Designing an antibody against a bacterial RNA-binding protein

The target is an RNA-binding protein from the Terrabacteria group: MIKLEIDTPYITLQQALKLSGIIGSGGSAKAILQQNLVLVNDIPEQRRGRKLIPGDQVIVFDETLLIEKSNHEH

The starting antibody Fv, numbered sequentially along each chain, is: VH: QVQLQESGPGLVKPSETLSLTCTVSGGSISSYQWSWIRQPPGKGLEWIGYITAFGKTDYNPSLKSRVTISVDTAKNQFSLNLNSVTAADTAVYYCARINLKISDDGGAELVFGVWGQGTPVTVSS VL: DIVMTQSPLSLPVTPGEPASMSCRSSQSLLDGDGDIVLDWYLQKPGQSPQLLIYLASNRASGVSDRFSGSGSGTNFTLKISRVEAEDVGVYYCMQGVQVPYTFGPGTKVDIK

Co-folded model of the target and the binder:
């Protein structure tokens, strides 16, 4: 389980994949979502622009990402 | 506020291992990616590598055979080991937190958003 | 490796005047999602680098609106609309599109 802290009301699925490091250097969220099963709150998702809020869960490549609100503004 | 502080020996003998630790305060280490960057005296910046929240690493190919970056979540620290050092490894070493930045049009990238103050390391007999 | 170059390497400035510096990459800095992964860092004397501009043109938090970044492809520009004494330091551009992440050699901005 990987916890992703955000200080905005939401981030997109693309942004979460970048933040977690699932997307490597120079990589593409579009390609990963087209080639692999990705679940948002247990529902398949292929939209890189899908908005994620605190409490949302993403499953990709046997990893679980949990979106959390940051306790410390930066 | 999150703060990063490098620590370790300032003098290392040639052929030995350089070991540095970055202590993270005011935030959790397990929620971010972390990087080491160095600056030889009077020269520019050189990226060393990073470690992701799930422990994946990637290194500068020029250093890859000698470098290891690791995380100790219990101590809220991440570390740099650089083996077989030479005078060419003399530099100020910085640790940094990798932050997500988003533009108004929805573009996004990772940046070095928070830096430690740097620790000078000299490789000398 | 993507080679980053900067010009000029030394930029003497007069307070109150505009300043401009450029950065060039040996290949495109577009990532797989079409974002331009070009950043500018400022290292003031005796300090750590700090983020100034990200995604070629976006100011980091707390950065004065006197700073602006532009460019695309392989050519990028940083401008200071009105130089202040606190702007002294070395400005580095950096690409984050592929490993190894690489910095330019820096533009050293000094008063007069």
């Amino acid at each position: 389980m990987i916890k992703l802290e955000i200080d905005t009301p939401y981030i997109t699925l693309q942004q979460a994949l970048k933040l977690s490091g699932i997307i490597g250097s120079g990589g593409s969220a579009k390609a990963i979502l087209q080639q692999n099963l990705v679940l948002v709150n247990d529902i398949p998702e292929q939209r890189r622009g899908r908005k994620l809020i605190p409490g949302d869960q993403v499953i990709v490549f046997d990893e679980t990402l949990l979106i959390e609100k940051s306790n410390h503004e930066h | 506020q999150v703060q990063l502080q490098e620590s370790g020996p300032g003098l290392v003998k040639p052929s030995e291992t350089l070991s540095l630790t970055c202590t993270v305060s005011g935030g959790s280490i397990s929620s971010y990616q972390w990087s080491w960057i160095r600056q030889p005296p009077g020269k520019g910046l050189e990226w060393i590598g990073y470690i992701t929240a799930f422990g994946k690493t990637d290194y500068n190919p020029s250093l890859k055979s000698r470098v290891t970056i690791s995380v100790d979540t219990a101590k809220n620290q991440f570390s740099l080991n650089l083996n077989s050092v030479t005078a060419a490894d003399t530099a100020v070493y910085y640790c940094a937190r990798i932050n997500l930045k988003i533009s108004d049009d929805g573009g996004a990238e990772l940046v070095f958003g928070v830096w430690g103050q740097g620790t000078p390391v000299t490789v000398s007999s | 490796d993507i080679v980053m170059t900067q010009s000029p390497l030394s930029l003497p400035v007069t307070p109150g005047e505009p300043a401009s510096m450029s950065c060039r990459s040996s290949q495109s800095l577009l990532d797989g999602d079409g974002d331009i992964v070009l950043d500018w860092y400022l290292q003031k004397p005796g300090q750590s680098p700090q983020l100034l501009i990200y995604l070629a043109s976006n100011r980091a938090s707390g950065v004065s609106d006197r700073f602006s970044g532009s460019g695309s492809g392989t050519n990028f520009t940083l401008k200071i609309s009105r130089v202040e004494a606190e702007d002294v330091g070395v400005y580095y551009c950096m690409q984050g599109v592929q490993v190894p992440y690489t910095f330019g050699p820096g533009t050293k901005v000094d008063i007069k």

Every structure and binding outcome described here is computed rather than measured.

Heavy F54 rests against target I2, G21, I22 and E63. What does the substitution F54E do?

Prediction: The mutant greatly underperforms the starting design in silico and yields no reliable complex. Glutamate probably suits neither the greasy isoleucines nor the like charge of target E63.

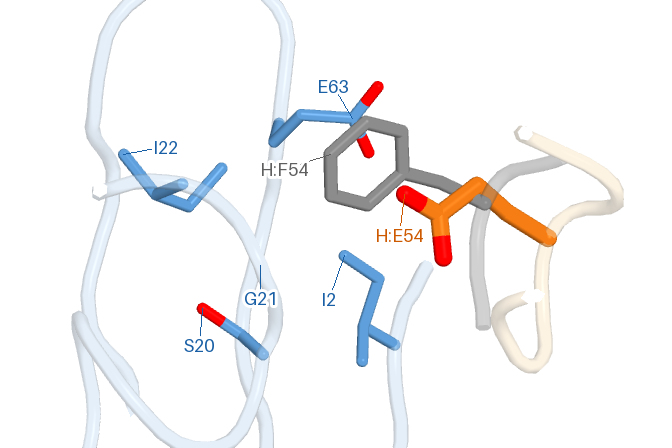
Heavy F54E, with the old side chain gray, the new one orange, and target I2, S20, G21, I22 and E63 blue. Here and below, any dashes link polar atoms that lie close in one sampled model; the discussion ignores those that don't recur across predictions.

Light G32 shares a backbone hydrogen bond with target G26, and light Y101 grazes target S25. How do G32S and Y101F fare together?

Prediction: The pair outperforms the start and becomes the parent sequence. Light S32 hydrogen-bonds to the backbone of target G26 and G27, while light F101 settles against target S25. Either substitution could improve the fit to this glycine-rich loop.

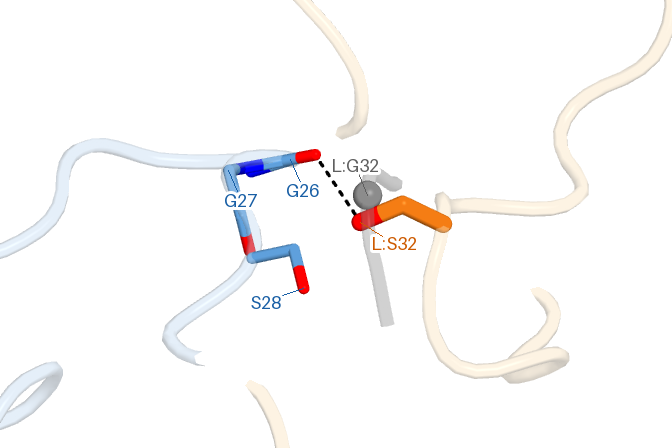
Light G32S beside target G26, G27 and S28.

Heavy L110 leans on target K18. What follows from L110E?

Prediction: It underperforms the parent sequence badly, leaving the binding mode uncertain. Although glutamate can pair with lysine, this site may need nonpolar contact with the lysine's hydrocarbon stem.

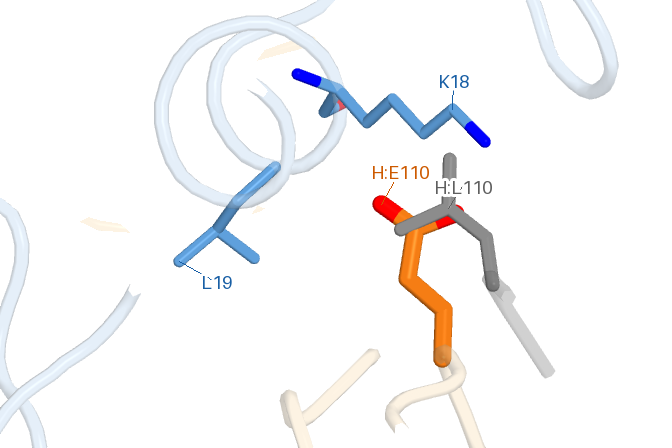
Heavy L110E with target K18 and L19.

Heavy F54 covers the patch around target I2 and I22, and heavy A108 touches target Q15. What if F54S is combined with A108V?

Prediction: The mutant strongly underperforms and cannot be placed reliably. Lost aromatic packing, crowding by valine, or both may be responsible.

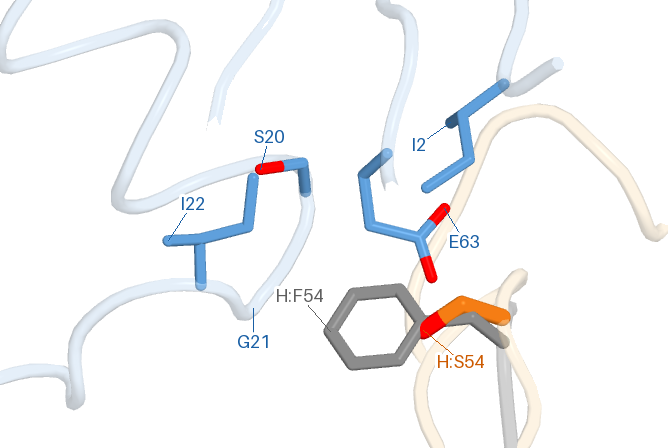
Heavy F54S near target I2, I22 and E63.

Heavy I102 also lies against target Q15. How does I102F compare?

Prediction: It underperforms by a wide margin, with no trustworthy arrangement of the complex. The rigid ring may be too bulky for this space.

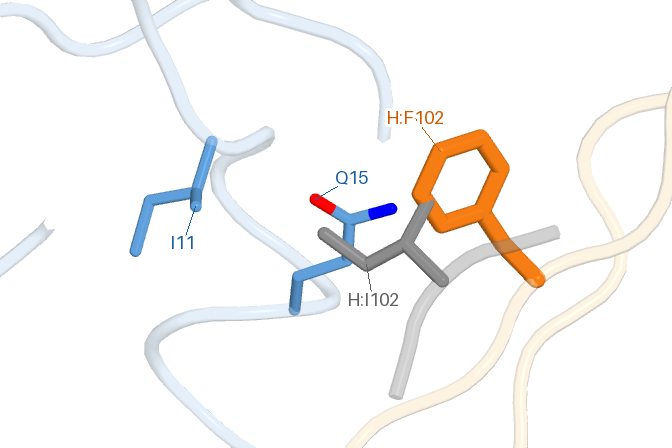
Heavy I102F with target I11 and Q15.

Heavy S31 hydrogen-bonds to the backbone of target K3 and contacts target E5. What happens with S31L?

Prediction: The mutant underperforms severely, and its docking is unresolved. Leucine has no hydroxyl to offer the target strand, and its bulk may also interfere.

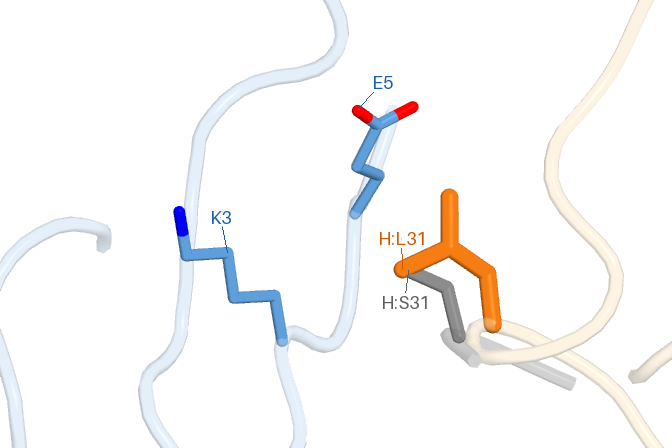
Heavy S31L beside target K3 and E5.

Heavy A53 only brushes target I2. What does A53V bring?

Prediction: This mutant outperforms the parent sequence in silico and replaces it. Valine packs against target I2 and S20 and forms a backbone hydrogen bond with S20. Its extra methyl groups plausibly fill spare room beside the hydrophobic patch.

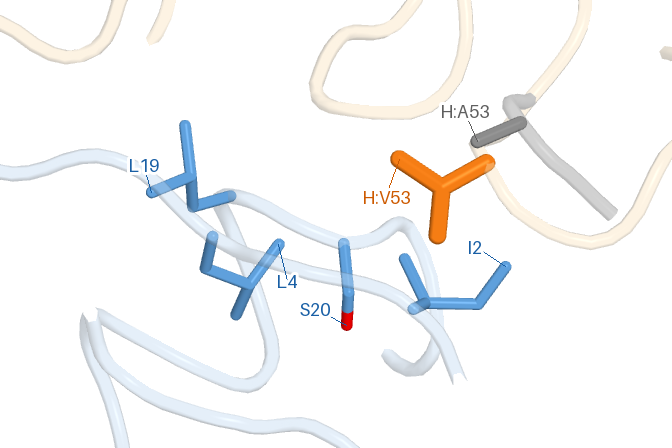
Heavy A53V among target I2, L4, L19 and S20.

Heavy F54 now contacts target I2, S20, I22, E63 and L65, while heavy D58 has no consistent target partner. How do F54N and D58N perform?

Prediction: Together they greatly underperform. Heavy N54 touches target I2 and hydrogen-bonds to E63, but gives up the ring's other contacts. Target S20 also loses its contact with heavy Q33 and its backbone bond to heavy V53. Lost packing is the likely cause, though D58N may contribute.

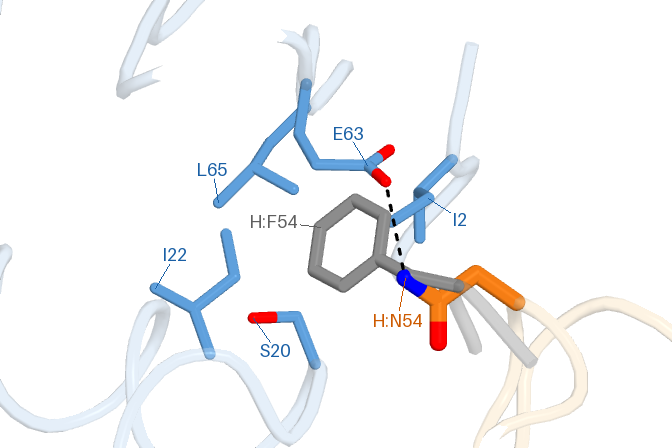
Heavy F54N with target I2, S20, I22, E63 and L65.

Heavy T52 sits against target G21, and light D31 forms a salt bridge with target K18 while touching target G26. What comes of heavy T52V with light D31E?

Prediction: The mutant underperforms sharply, and no dependable complex emerges. Both substitutions look mild, but removing a hydroxyl or lengthening an acid could upset a precise fit.

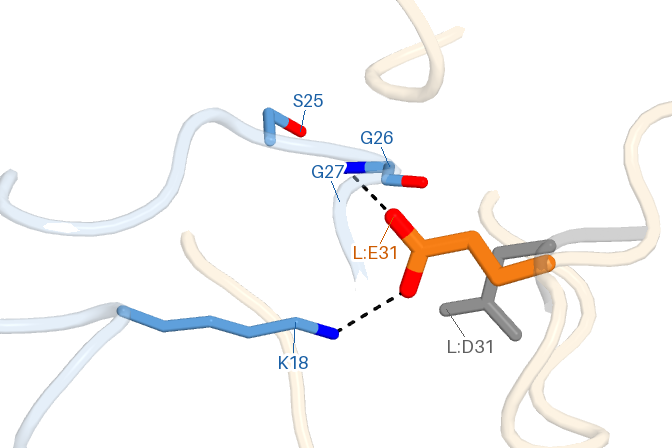
Light D31E near target K18, S25, G26 and G27.

With heavy F54 on the target's hydrophobic patch and heavy A108 against target Q15, what does pairing F54N with A108V do?

Prediction: This pair also underperforms greatly, with its position on the target unclear. Both mutants containing A108V also lose the ring at heavy 54, so valine's own effect is unknown.

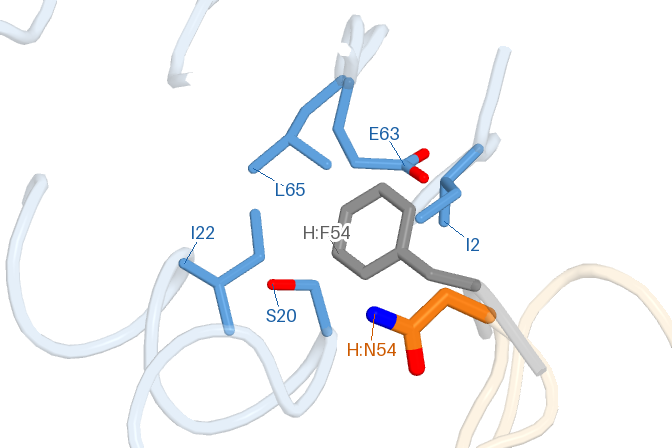
Heavy F54N beside target I2, I22 and L65.

Heavy Q33 hydrogen-bonds to the backbone of target K18 and L19 and touches S20, while heavy G106 skims target Q15. What is the effect of Q33L plus G106T?

Prediction: The mutant underperforms heavily and has no convincing bound structure. Leucine cannot make glutamine's side-chain hydrogen bonds, and threonine may strain a loop shaped by glycine. Either could explain the drop.

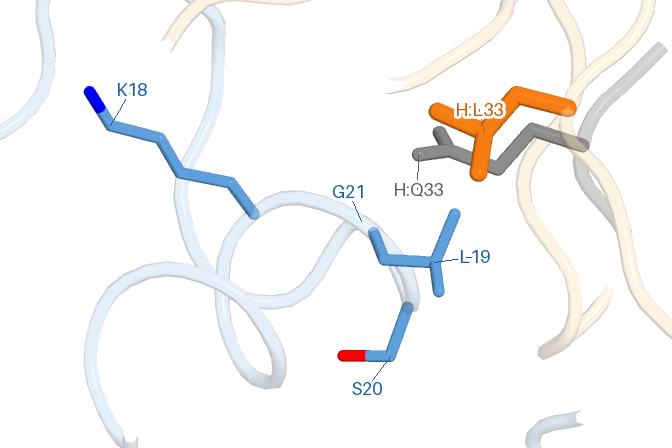
Heavy Q33L with target K18, L19, S20 and G21.

Heavy L100 nestles against Q15 and L19 on the target helix. How does L100A fare?

Prediction: It underperforms by a large margin, and the interface cannot be modelled with confidence. Alanine probably leaves a gap against the helix.

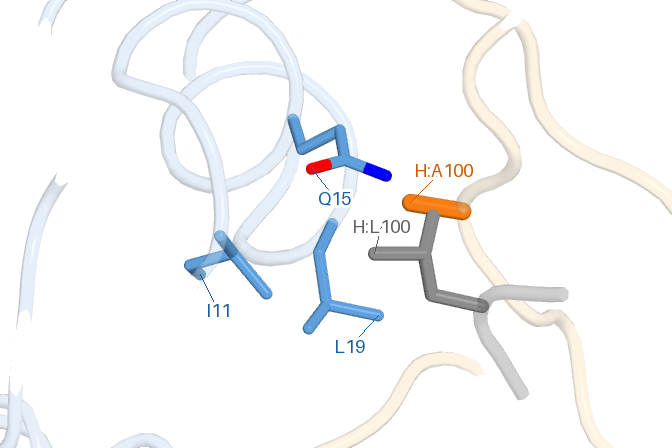
Heavy L100A near target I11, Q15 and L19.

What if heavy I102, which rests on target Q15, receives the substitution I102S?

Prediction: The mutant underperforms. Serine keeps no lasting contact with the target, and heavy S31 loses its packing against target E5. Taken with I102F, this suggests that a medium-sized aliphatic side chain fits best.

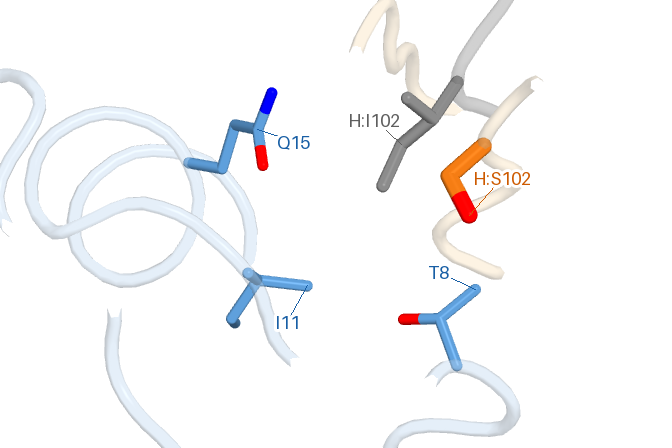
Heavy I102S with target T8, I11 and Q15.

Heavy F54 spans target I2, I22 and L65, next to E63. What does F54D change?

Prediction: It drastically underperforms, with no credible binding geometry. Like glutamate, aspartate would bring a negative charge to a largely nonpolar patch that already borders an acid.

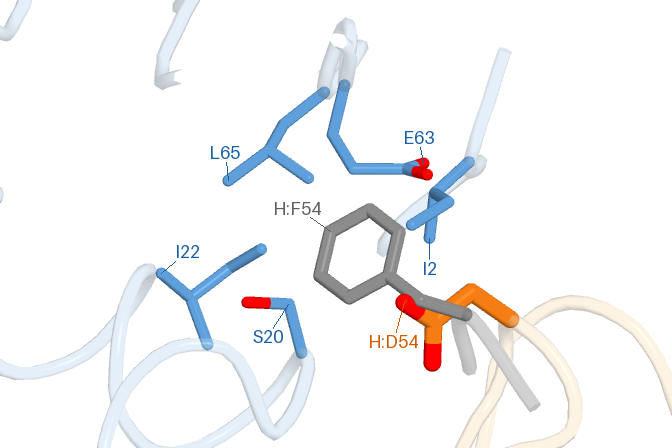
Heavy F54D among target I2, I22, E63 and L65.

Heavy G26 makes glancing contact with target H72, and light S32 bonds to the backbone of target G26 and G27. How do heavy G26T and light S32H compare with the parent sequence?

Prediction: The mutant roughly matches it in silico and is not kept. Heavy T26 has no stable target contact, and light H32 trades the hydrogen bonds for packing against target G27 and S28, which may compensate.

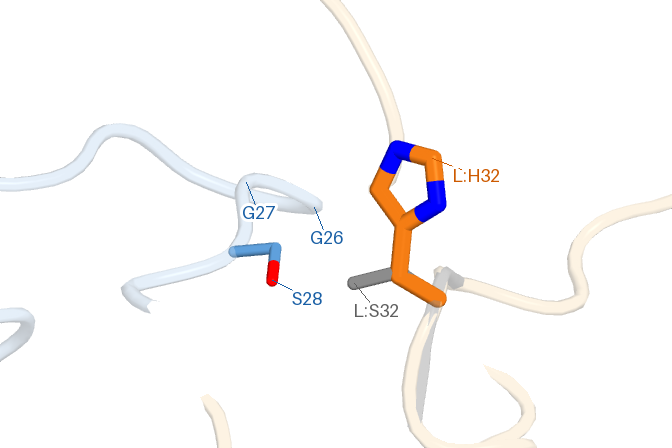
Light S32H beside target G26, G27 and S28.

Heavy F54 reaches target I2, S20, I22, E63 and L65. What is the result of F54V?

Prediction: Valine underperforms, retaining only target I2 and E63. Heavy Q33 also loses contact with target S20, and light G96 loses a backbone hydrogen bond to target S25. Being hydrophobic seems insufficient without the ring's reach.

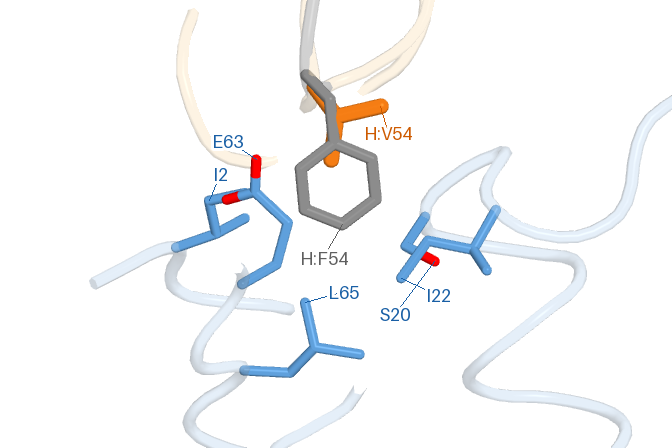
Heavy F54V with target I2, S20, I22, E63 and L65.

Heavy L100 lies across target Q15 and L19. What happens with L100Q?

Prediction: The mutant underperforms greatly. Glutamine still touches target L19 and adds a hydrogen bond to the backbone of Q15, but heavy L110 comes away from target K18. Alongside L100A, this suggests that both size and nonpolar character matter.

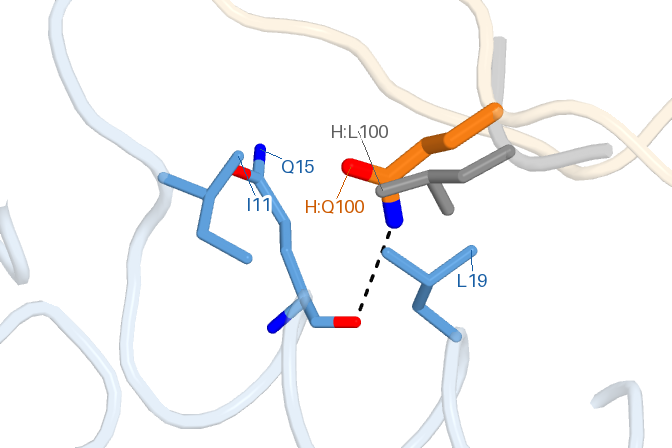
Heavy L100Q near target I11, Q15 and L19.

Light D35 has no persistent contact with the target. What does D35Y do?

Prediction: It outperforms the parent sequence in silico and is kept, although tyrosine makes no steady contact either. The backbones of heavy A108 and L110 gain hydrogen bonds to target K18 and S25, respectively. Meanwhile, light D33 loses its salt bridge to target K18, and light G96 and F101 lose their contacts with target S25. The loops may shift indirectly, but the contacts do not clearly explain the gain.

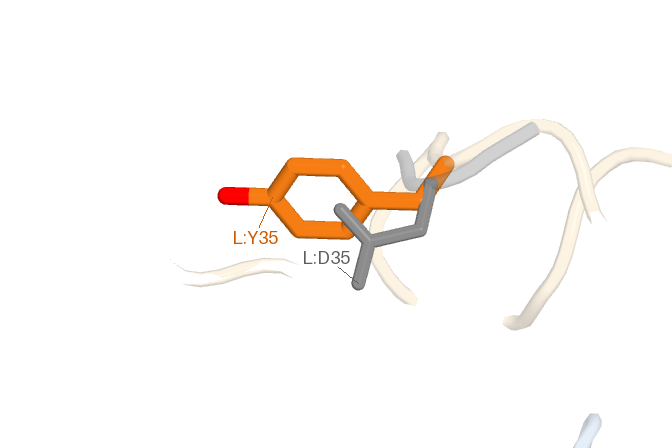
Light D35Y, with no target residue close enough to draw.

The best design carries heavy A53V and light G32S, D35Y and Y101F. It far outperforms the start in silico, with a confidently predicted interface. Its sequence is: VH: QVQLQESGPGLVKPSETLSLTCTVSGGSISSYQWSWIRQPPGKGLEWIGYITVFGKTDYNPSLKSRVTISVDTAKNQFSLNLNSVTAADTAVYYCARINLKISDDGGAELVFGVWGQGTPVTVSS VL: DIVMTQSPLSLPVTPGEPASMSCRSSQSLLDSDGYIVLDWYLQKPGQSPQLLIYLASNRASGVSDRFSGSGSGTNFTLKISRVEAEDVGVYYCMQGVQVPFTFGPGTKVDIK

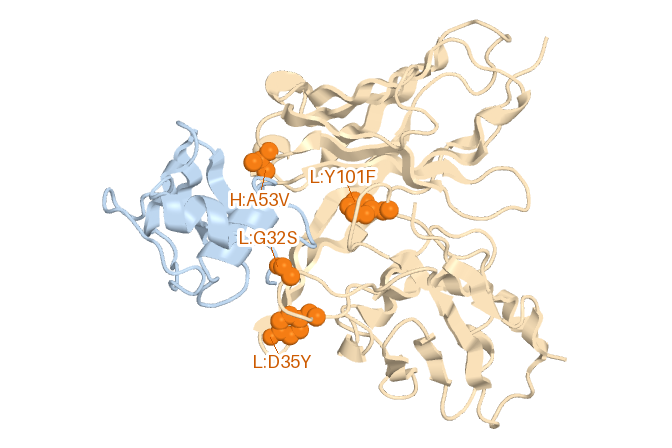
The final complex, with the target pale blue, the binder pale orange and side chains that differ from the start as orange spheres.

For this target, the predictions favor a large aromatic residue at heavy 54 over target I2, I22 and L65, with valine beside it at heavy 53. Along the target helix at Q15, K18 and L19, they favor medium-sized aliphatic side chains: heavy L100, I102 and L110.

Polar residues surround this packing in the modelled complex. Heavy S31 and Y32 hydrogen-bond to the target strand at K3 and E5, and heavy Q33 to the helix backbone. Light D31 and D33 pair with target K18 and R48, while light S32 meets the target's glycine-rich loop, where histidine also appears tolerated. Of these positions, only heavy 31 is tested alone, so the needs of the others are less certain. Tyrosine is favored over aspartate at light 35 despite lacking a steady contact.

The predictions argue against shrinking heavy 54, 100 or 102, placing acids at heavy 54 or 110, making heavy 100 polar, and adding bulk at heavy 31 or 102. They favor preserving the well-fitted nonpolar contacts, even where a substitution offers a new hydrogen bond, and refining the positions around them.